# Editing a nanobody against Pseudomonas type II secretion system protein H

The starting design is a nanobody that sits on Pseudomonas type II secretion system protein H mainly through CDR3, with some help from CDR1.

Target: MMFALGVLSLLTHQGISAYSKFSDELYVGAVARELAQTLRGARNQAALRHQAVLVRPLEEDWGKGWRVVLEQDGERLQEHRLHRPLKIATTSYRVVRFSARGAPLGVGFVGTTLDICPRTTLDSRHQVVLSPSGRVSLRSDEGRRCAPD

Starting nanobody: QVQLVESGGGVVQTGDSLMLSCTVSGHISRIVSMGWFRQTPRKQREFVAAIVVRNGRTIYGNSVKGRFTVSRDNAKNMVYLRMNSLKPEDTAVYFCAVDSESYYDGFGVGYFTYWGQGTQVTVSS

Co-folded model of the target and the binder:
Amino acid sequence: MMFALGVLSLLTHQGISAYSKFSDELYVGAVARELAQTLRGARNQAALRHQAVLVRPLEEDWGKGWRVVLEQDGERLQEHRLHRPLKIATTSYRVVRFSARGAPLGVGFVGTTLDICPRTTLDSRHQVVLSPSGRVSLRSDEGRRCAPD
Amino acid sequence: QVQLVESGGGVVQTGDSLMLSCTVSGHISRIVSMGWFRQTPRKQREFVAAIVVRNGRTIYGNSVKGRFTVSRDNAKNMVYLRMNSLKPEDTAVYFCAVDSESYYDGFGVGYFTYWGQGTQVTVSS
């Protein structure tokens, strides 16, 4: 009886763990796609309006979500709050800017990568890449990690 | 949490000088620039002045160049706005703001993360 209860408890734990991992992977992938679409949309809005547009993290934390605002008057065009915060790490930029012509940041911009990680593992299996040309792509490089805070 | 508190506002006459100050408290991971905006009831919030923390560079709005000076106390996380030769059109609520995200020479409202509640400056003729 004690041996059988121990085996059942172990199997139940393994099933819950596997489901949680699969759920996190689906969520991380969905967030990566949404962020990529946000960046593409912000570039289009900047070009359409002939005004610079910013994409900024909520509460200084990309893992909580982001908002799209006009540079000059701060008008909010879009806000997306994540229902489950993640770890989202970027190389060196806290805000993404598209100029009035749709160009990312200023002269000398070399691109940025946003790594999207579950908080539990900090493994980055989904990345959003913004190139110097303004092209936004999704990448699934393995072996990348988010830095701890 | 982050708090910005302005002080030094009041009622003055045309031609007078006034000094505003702003104290920044709480946990900010990084301060890139500190600045001042102003707003009247019928207009959008207008950039007044800012100072870049790293190198001390100052930027001024066209309407205040030559009359206003922005400065900062590194040790105390305070920013100041000295307003000389005040005019009735300078009457506004003046807001302190902190930019924690930008590395550009852009000072639009959209860059500033934290804002004070504002202090009224009234310039009578």
């Amino acid at each position: 009886m004690m041996f059988a209860l121990g085996v059942l408890s172990l199997l139940t734990h393994q099933g819950i763990s596997a489901y949680s991992k699969f759920s996190d992977e689906l969520y991380v992938g969905a967030v990566a796609r949404e962020l990529a679409q946000t960046l593409r949309g912000a570039r289009n809005q900047a070009a359409l309006r002939h005004q610079a547009v910013l994409v900024r993290p909520l509460e200084e934390d990309w893992g909580k979500g982001w908002r799209v605002v006009l540079e000059q008057d701060g008008e909010r065009l879009q806000e997306h709050r994540l229902h489950r915060p993640l770890k989202i790490a970027t190389t060196s930029y806290r805000v993404v800017r598209f100029s009035a012509r749709g160009a990312p940041l200023g002269v000398g911009f070399v691109g940025t990568t946003l790594d999207i990680c579950p908080r539990t593992t900090l493994d980055s299996r989904h990345q959003v890449v913004l190139s110097p040309s303004g092209r936004v792509s999704l990448r699934s490089d393995e072996g990348r990690r988010c830095a701890p805070d | 949490q982050v708090q910005l508190v302005e002080s030094g506002g009041g009622v003055v006459q045309t031609g007078d000088s006034l000094m505003l100050s702003c104290t920044v408290s709480g946990h900010i991971s990084r301060i890139v620039s500190m600045g001042w905006f102003r707003q009247t009831p019928r207009k959008q919030r207008e950039f007044v002045a800012a100072i870049v923390v790293r190198n001390g560079r100052t930027i001024y709005g066209n309407s205040v160049k030559g009359r206003f000076t922005v400065s900062r106390d590194n040790a105390k996380n305070m920013v100041y706005l000295r307003m000389n030769s005040l005019k009735p059109e300078d009457t506004a609520v003046y807001f302190c703001a902190v930019d924690s995200e930008s590395y550009y020479d852009g000072f639009g409202v959209g860059y500033f993360t934290y804002w004070g509640q504002g202090t009224q400056v009234t310039v009578s003729s």

Numbering is sequential along each chain, not an antibody scheme. The binder's Val109, Gly110 and Tyr111 lie along the target's Glu71 and Gln72. Its Glu101 forms a salt bridge with target Arg56, while its Ser29, Ser100 and Tyr114 hydrogen-bond to target Glu60.

All structures and outcomes here are predicted, not measured. Each candidate edits the nanobody and is compared with the parent sequence, the best design so far.

## Glycine 110 to alanine, tyrosine 111 to phenylalanine

This candidate ranks far worse and has no reliable docked model. In the parent sequence, Gly110's backbone bonds to target Arg56 and Glu71, and Tyr111 hydrogen-bonds to target Glu71 and Arg97. The added methyl may crowd the backbone, and phenylalanine lacks the hydroxyl.

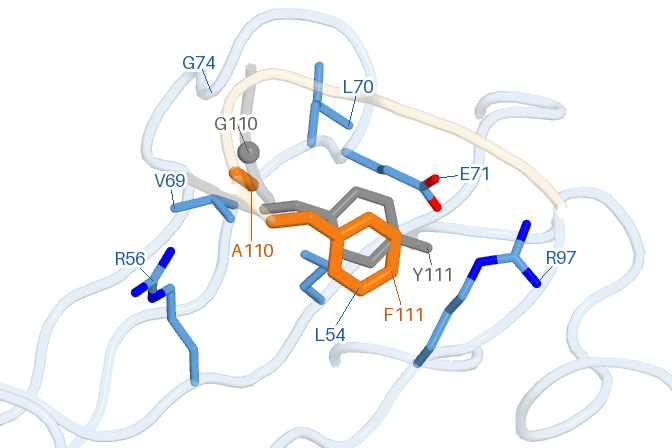
Glycine 110 to alanine and tyrosine 111 to phenylalanine near target Arg56, Glu71 and Arg97, with old side chains gray, new ones orange and target residues blue. Dashes in these pictures mark polar contacts in a single prediction; only those that persist from model to model count as bonds in the text.

## Glutamate 101 to arginine, serine 102 to glutamate, tyrosine 111 to methionine, tyrosine 114 to phenylalanine

The combination is predicted to be very damaging, and its placement is uncertain. Arginine would bring positive charge toward target Arg56, and both tyrosines lose their hydrogen-bonding hydroxyls.

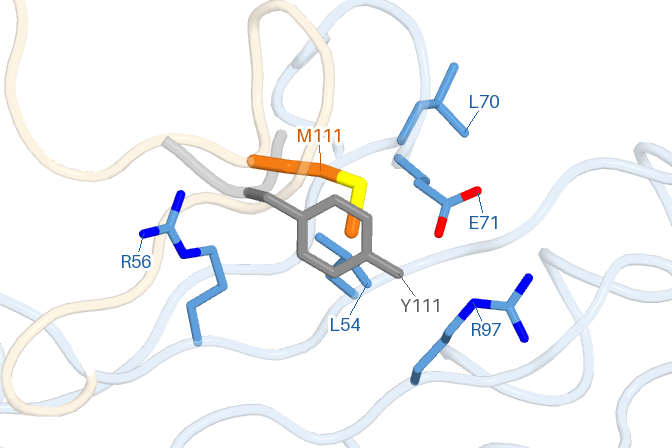
Tyrosine 111 to methionine, overlaid on the earlier pose beside target Leu54, Glu71 and Arg97.

## Glutamate 101 to aspartate, serine 102 to glycine

This pair is expected to enhance affinity and becomes the parent sequence. The shorter acid keeps the salt bridge to target Arg56 and adds one to Arg94, which may outweigh its closeness to the like-charged Glu60. Position 102 only grazes the target either way, though glycine could help the loop turn.

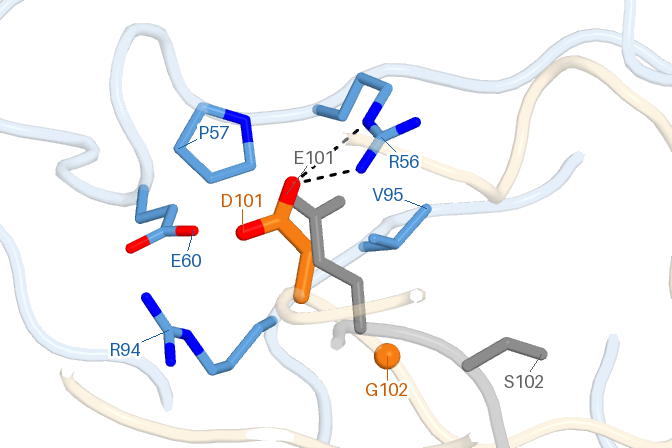
Glutamate 101 to aspartate and serine 102 to glycine, with target Arg56, Glu60 and Arg94.

## Serine 100 to threonine, tyrosine 111 to phenylalanine, threonine 113 to aspartate

The candidate scores below the parent sequence. Thr100 preserves serine's contacts. Phe111 still rests against target Leu54 but loses the side-chain hydrogen bonds to Glu71 and Arg97, a plausible cost. Asp113 gains a salt bridge to target Arg56 but sits near Glu60, which loses its bond to binder Ser29.

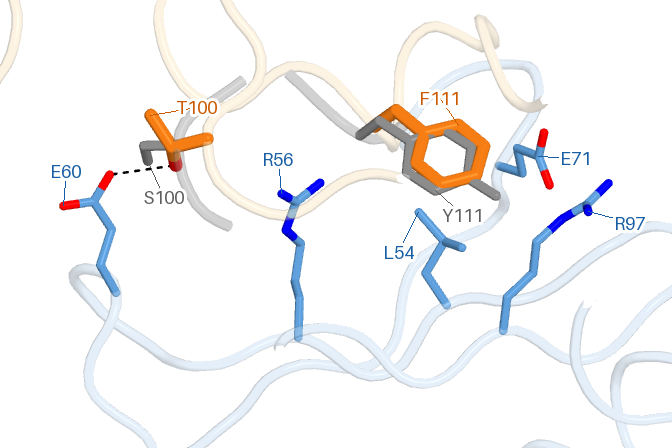
Tyrosine 111 to phenylalanine and serine 100 to threonine, with target Glu60, Glu71 and Arg97.

## Glycine 108 to leucine, glycine 110 to serine

A much weaker binder is expected, with no dependable pose. These glycines flank binder Val109, whose backbone pairs with target Glu71 and Gln72. Side chains here may obstruct that close approach.

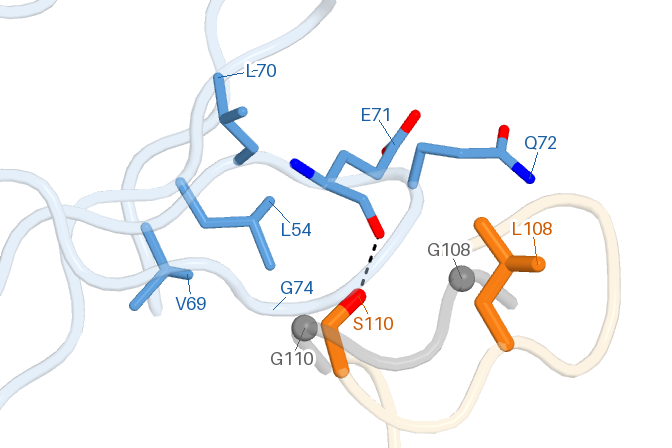
Glycine 110 to serine and glycine 108 to leucine, beside target Glu71 and Gln72.

## Serine 100 to isoleucine, tyrosine 114 to asparagine

These edits rank far worse, leaving the docking unresolved. Both original side chains hydrogen-bond to target Glu60. Isoleucine cannot, and asparagine may be too short to replace tyrosine.

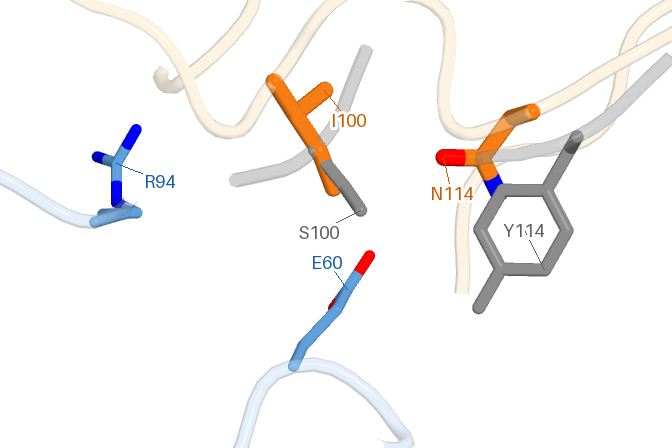
Serine 100 to isoleucine and tyrosine 114 to asparagine, near target Glu60 and Arg94.

## Serine 100 to threonine, aspartate 101 to glycine, tyrosine 104 to glycine, threonine 113 to aspartate

This candidate is expected to be a much stronger binder, and all four edits carry forward. Gly101 gives up its salt bridges and pairs backbone to backbone with target Val95, removing an acid from beside target Glu60. Position 104 lets go of the target, and binder Tyr103 takes over its bond to Val95's backbone.

Asp113 forms a salt bridge with target Arg56, while Thr100 touches Glu60 without serine's hydrogen bonds. Both edits appeared in an earlier, lower-ranked candidate, so the loop rearrangement may be what matters, though no edit is isolated.

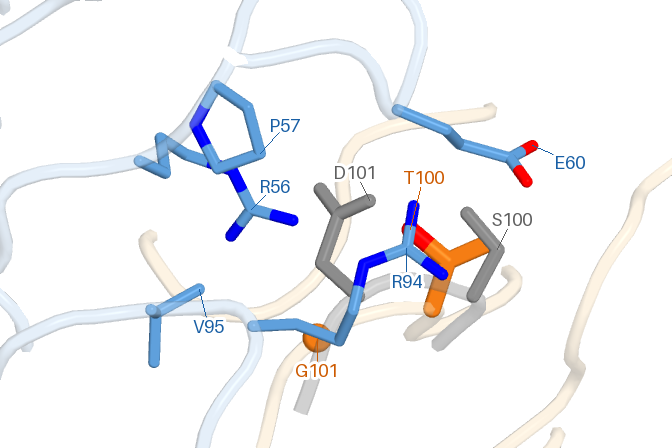
Aspartate 101 to glycine and serine 100 to threonine, with target Glu60, Arg94 and Val95.

## Isoleucine 28 to valine, glycine 101 to arginine, glycine 108 to aspartate, tyrosine 111 to phenylalanine

The set is predicted to reduce affinity sharply, and no convincing complex emerges. Arg101 would lie near target Arg56 and Arg94, and Asp108 near target Glu71, both potentially repulsive. The hydroxyl at 111 disappears too.

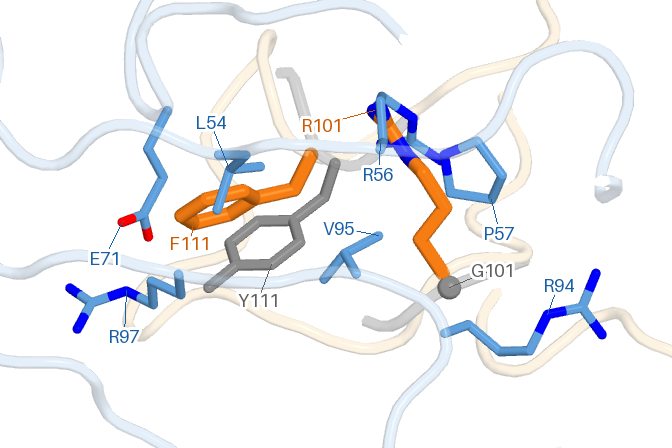
Tyrosine 111 to phenylalanine and glycine 101 to arginine, overlaid on the earlier pose near target Arg56, Glu71 and Arg94.

## Isoleucine 28 to glycine, glycine 101 to asparagine, aspartate 105 to glutamine, aspartate 113 to threonine

These edits are predicted to be tolerated, ranking about level, so the parent sequence stays. Asn101 keeps the backbone bond to target Val95 and adds contact with Pro57 and Arg94. That, and Thr100's renewed bond to target Glu60, may offset the salt bridge lost at 113. Binder positions 28 and 105 had little contact to lose.

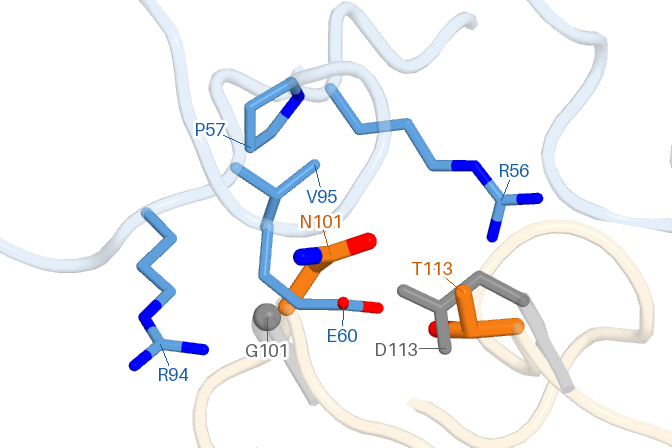
Glycine 101 to asparagine and aspartate 113 to threonine, with target Arg56, Pro57 and Val95.

## Threonine 100 to glutamate, tyrosine 103 to valine

This pair scores far below the parent sequence and cannot be placed reliably. Glu100 would press an acid against target Glu60. Valine lacks both the ring that meets target Tyr93 and the hydroxyl that can reach Val95's backbone.

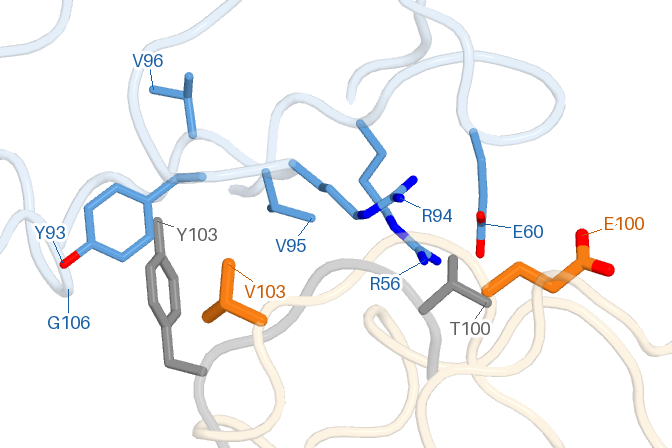
Tyrosine 103 to valine and threonine 100 to glutamate, near target Glu60, Tyr93 and Val95.

## Serine 29 to tyrosine, tyrosine 103 to asparagine, valine 109 to tryptophan, tyrosine 111 to arginine

The candidate ranks far worse, without a trustworthy pose. Two interface tyrosines go at once, and Arg111 would approach target Arg97. Added bulk could also disturb Ser29's bonds to target Glu60 or Val109's backbone pairing.

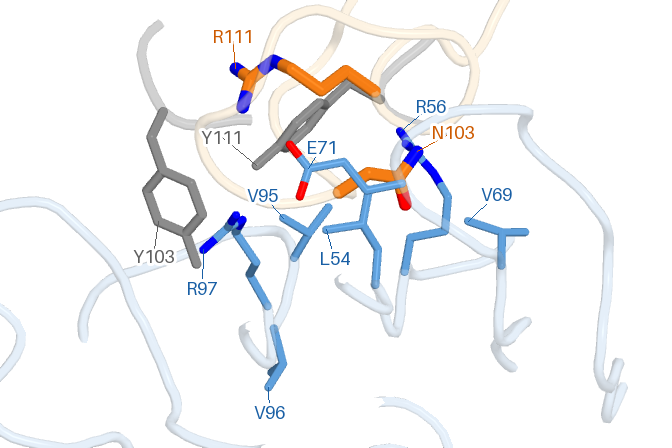
Tyrosine 103 to asparagine and tyrosine 111 to arginine, overlaid on the earlier pose near target Glu71, Val95 and Arg97.

## Threonine 100 to serine, glycine 101 to glutamine, tyrosine 103 to aspartate

Predicted affinity falls steeply, and the docking is uncertain. Serine at 100 and an amide at 101 have both fitted before, so suspicion falls on losing Tyr103's ring against target Tyr93 and Val95.

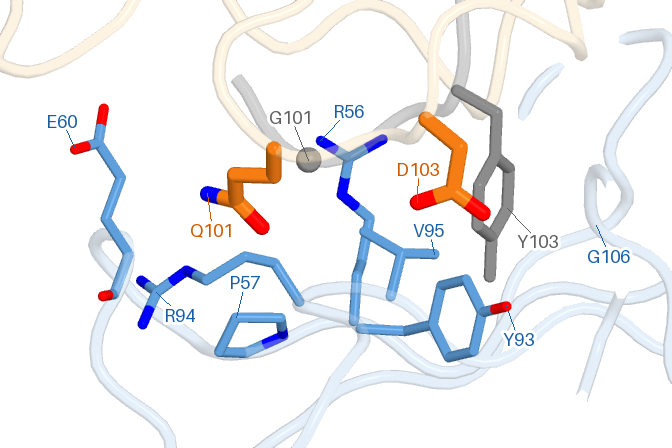
Tyrosine 103 to aspartate and glycine 101 to glutamine, near target Tyr93, Arg94 and Val95.

## Isoleucine 28 to leucine, tyrosine 103 to glycine, glycine 110 to threonine, phenylalanine 112 to tyrosine

This set is predicted to be highly damaging and yields no settled pose. Ile28 and Phe112 only brush the target. Likelier causes are stripping away Tyr103's side chain and putting a branched residue at 110, against target Glu71.

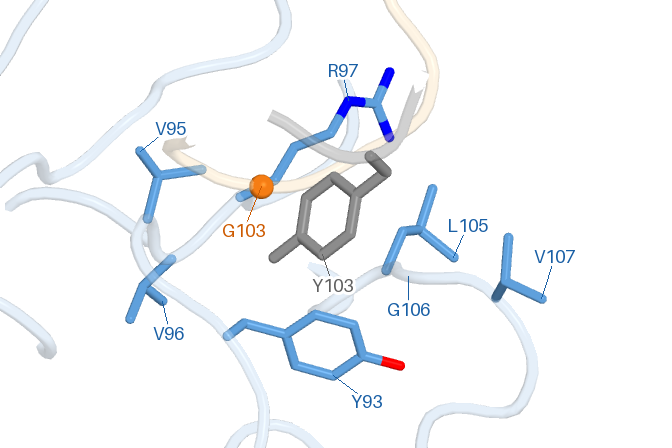
Tyrosine 103 to glycine, overlaid on the earlier pose near target Tyr93, Val95 and Leu105.

## Threonine 100 to serine, tyrosine 103 to aspartate, glycine 108 to proline

The candidate scores far below the parent sequence, with no credible docking. Aspartate again cannot supply Tyr103's broad contact, and proline may restrict the backbone just before it pairs with target Glu71 and Gln72.

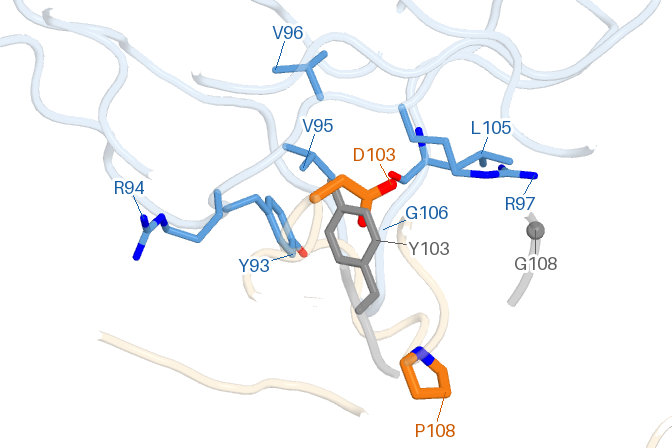
Tyrosine 103 to aspartate and glycine 108 to proline, with target Tyr93, Val95 and Leu105.

## Isoleucine 31 to arginine, glycine 106 to tyrosine, aspartate 113 to serine

The combination is predicted to be advantageous and becomes the parent sequence. Where glycine only skimmed target Glu71, Tyr106 lies against Glu71, Arg97 and Leu105. This added packing is a plausible source of the gain, although it is not tested alone.

Ser113 trades the salt bridge to target Arg56 for a hydrogen bond, and position 31 still has no steady contact. Binder Thr100 and Gly102 gain bonds to target Glu60 and Arg94 respectively, while binder Ser29 loses one to Glu60.

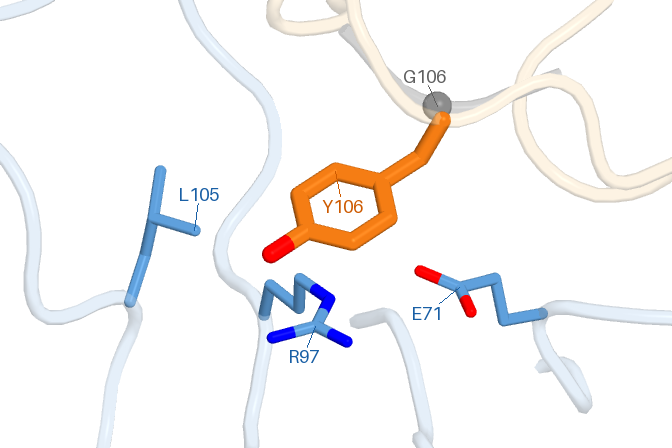
Glycine 106 to tyrosine, with target Glu71, Arg97 and Leu105.

## Tyrosine 103 to glutamate, glycine 108 to serine, glycine 110 to alanine

This candidate ranks far worse. Ser108 gains a hydrogen bond to target Glu71's backbone, but Ala110 loses its backbone pairing with that residue. Glu103 touches target Tyr93 and gives up tyrosine's contacts with Arg94, Val95 and Leu105. The backbone bonds from binder Gly101 and Gly102 vanish too, suggesting a loosened loop.

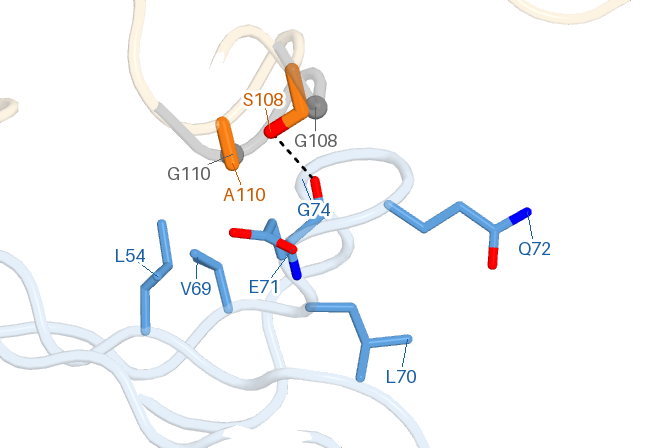
Glycine 110 to alanine and glycine 108 to serine, beside target Leu70, Glu71 and Gln72.

## The resulting design

The best design is the candidate that introduces Tyr106. It ranks far better than the start and has a confidently predicted interface, carrying Arg31, Thr100, Gly101, Gly102, Gly104, Tyr106 and Ser113.

Final nanobody: QVQLVESGGGVVQTGDSLMLSCTVSGHISRRVSMGWFRQTPRKQREFVAAIVVRNGRTIYGNSVKGRFTVSRDNAKNMVYLRMNSLKPEDTAVYFCAVDTGGYGDYFGVGYFSYWGQGTQVTVSS

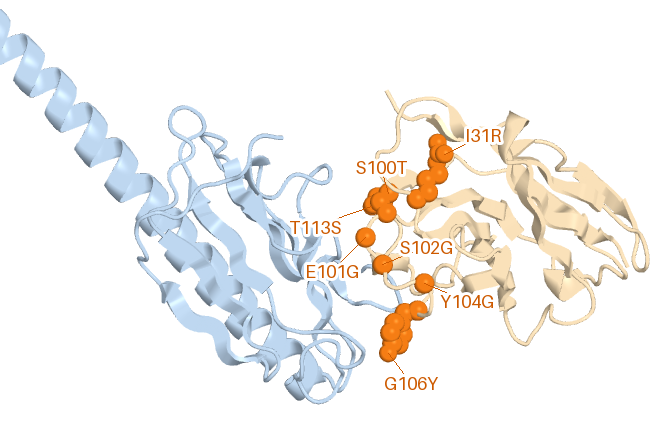
The whole final complex, with the target pale blue, the binder pale orange and side chains that differ from the start as orange spheres.

## What this target wants

The predictions favor a CDR3 that makes backbone bonds in two places: binder 101 and 102 with target Val95 and Arg94, and binder 109 and 110 with target Glu71 and Gln72. Glycine suits 101, 102, 108 and 110, though asparagine appears tolerated at 101.

They favor tyrosines at binder 103, 106 and 111, whose rings cover target Leu54, Leu105 and nearby charged side chains, with 103 and 111 also supplying hydrogen bonds. Target Glu60 is served by a small hydroxyl residue at 100 and tyrosine at 114. Position 113 suits a short polar partner for target Arg56, and a salt bridge seems optional.

The predictions argue against replacing Tyr103 or Tyr111, adding side chains at 108 or 110, and placing arginine at 101 or an acid at 100. Since every candidate combines edits, these preferences remain inferences.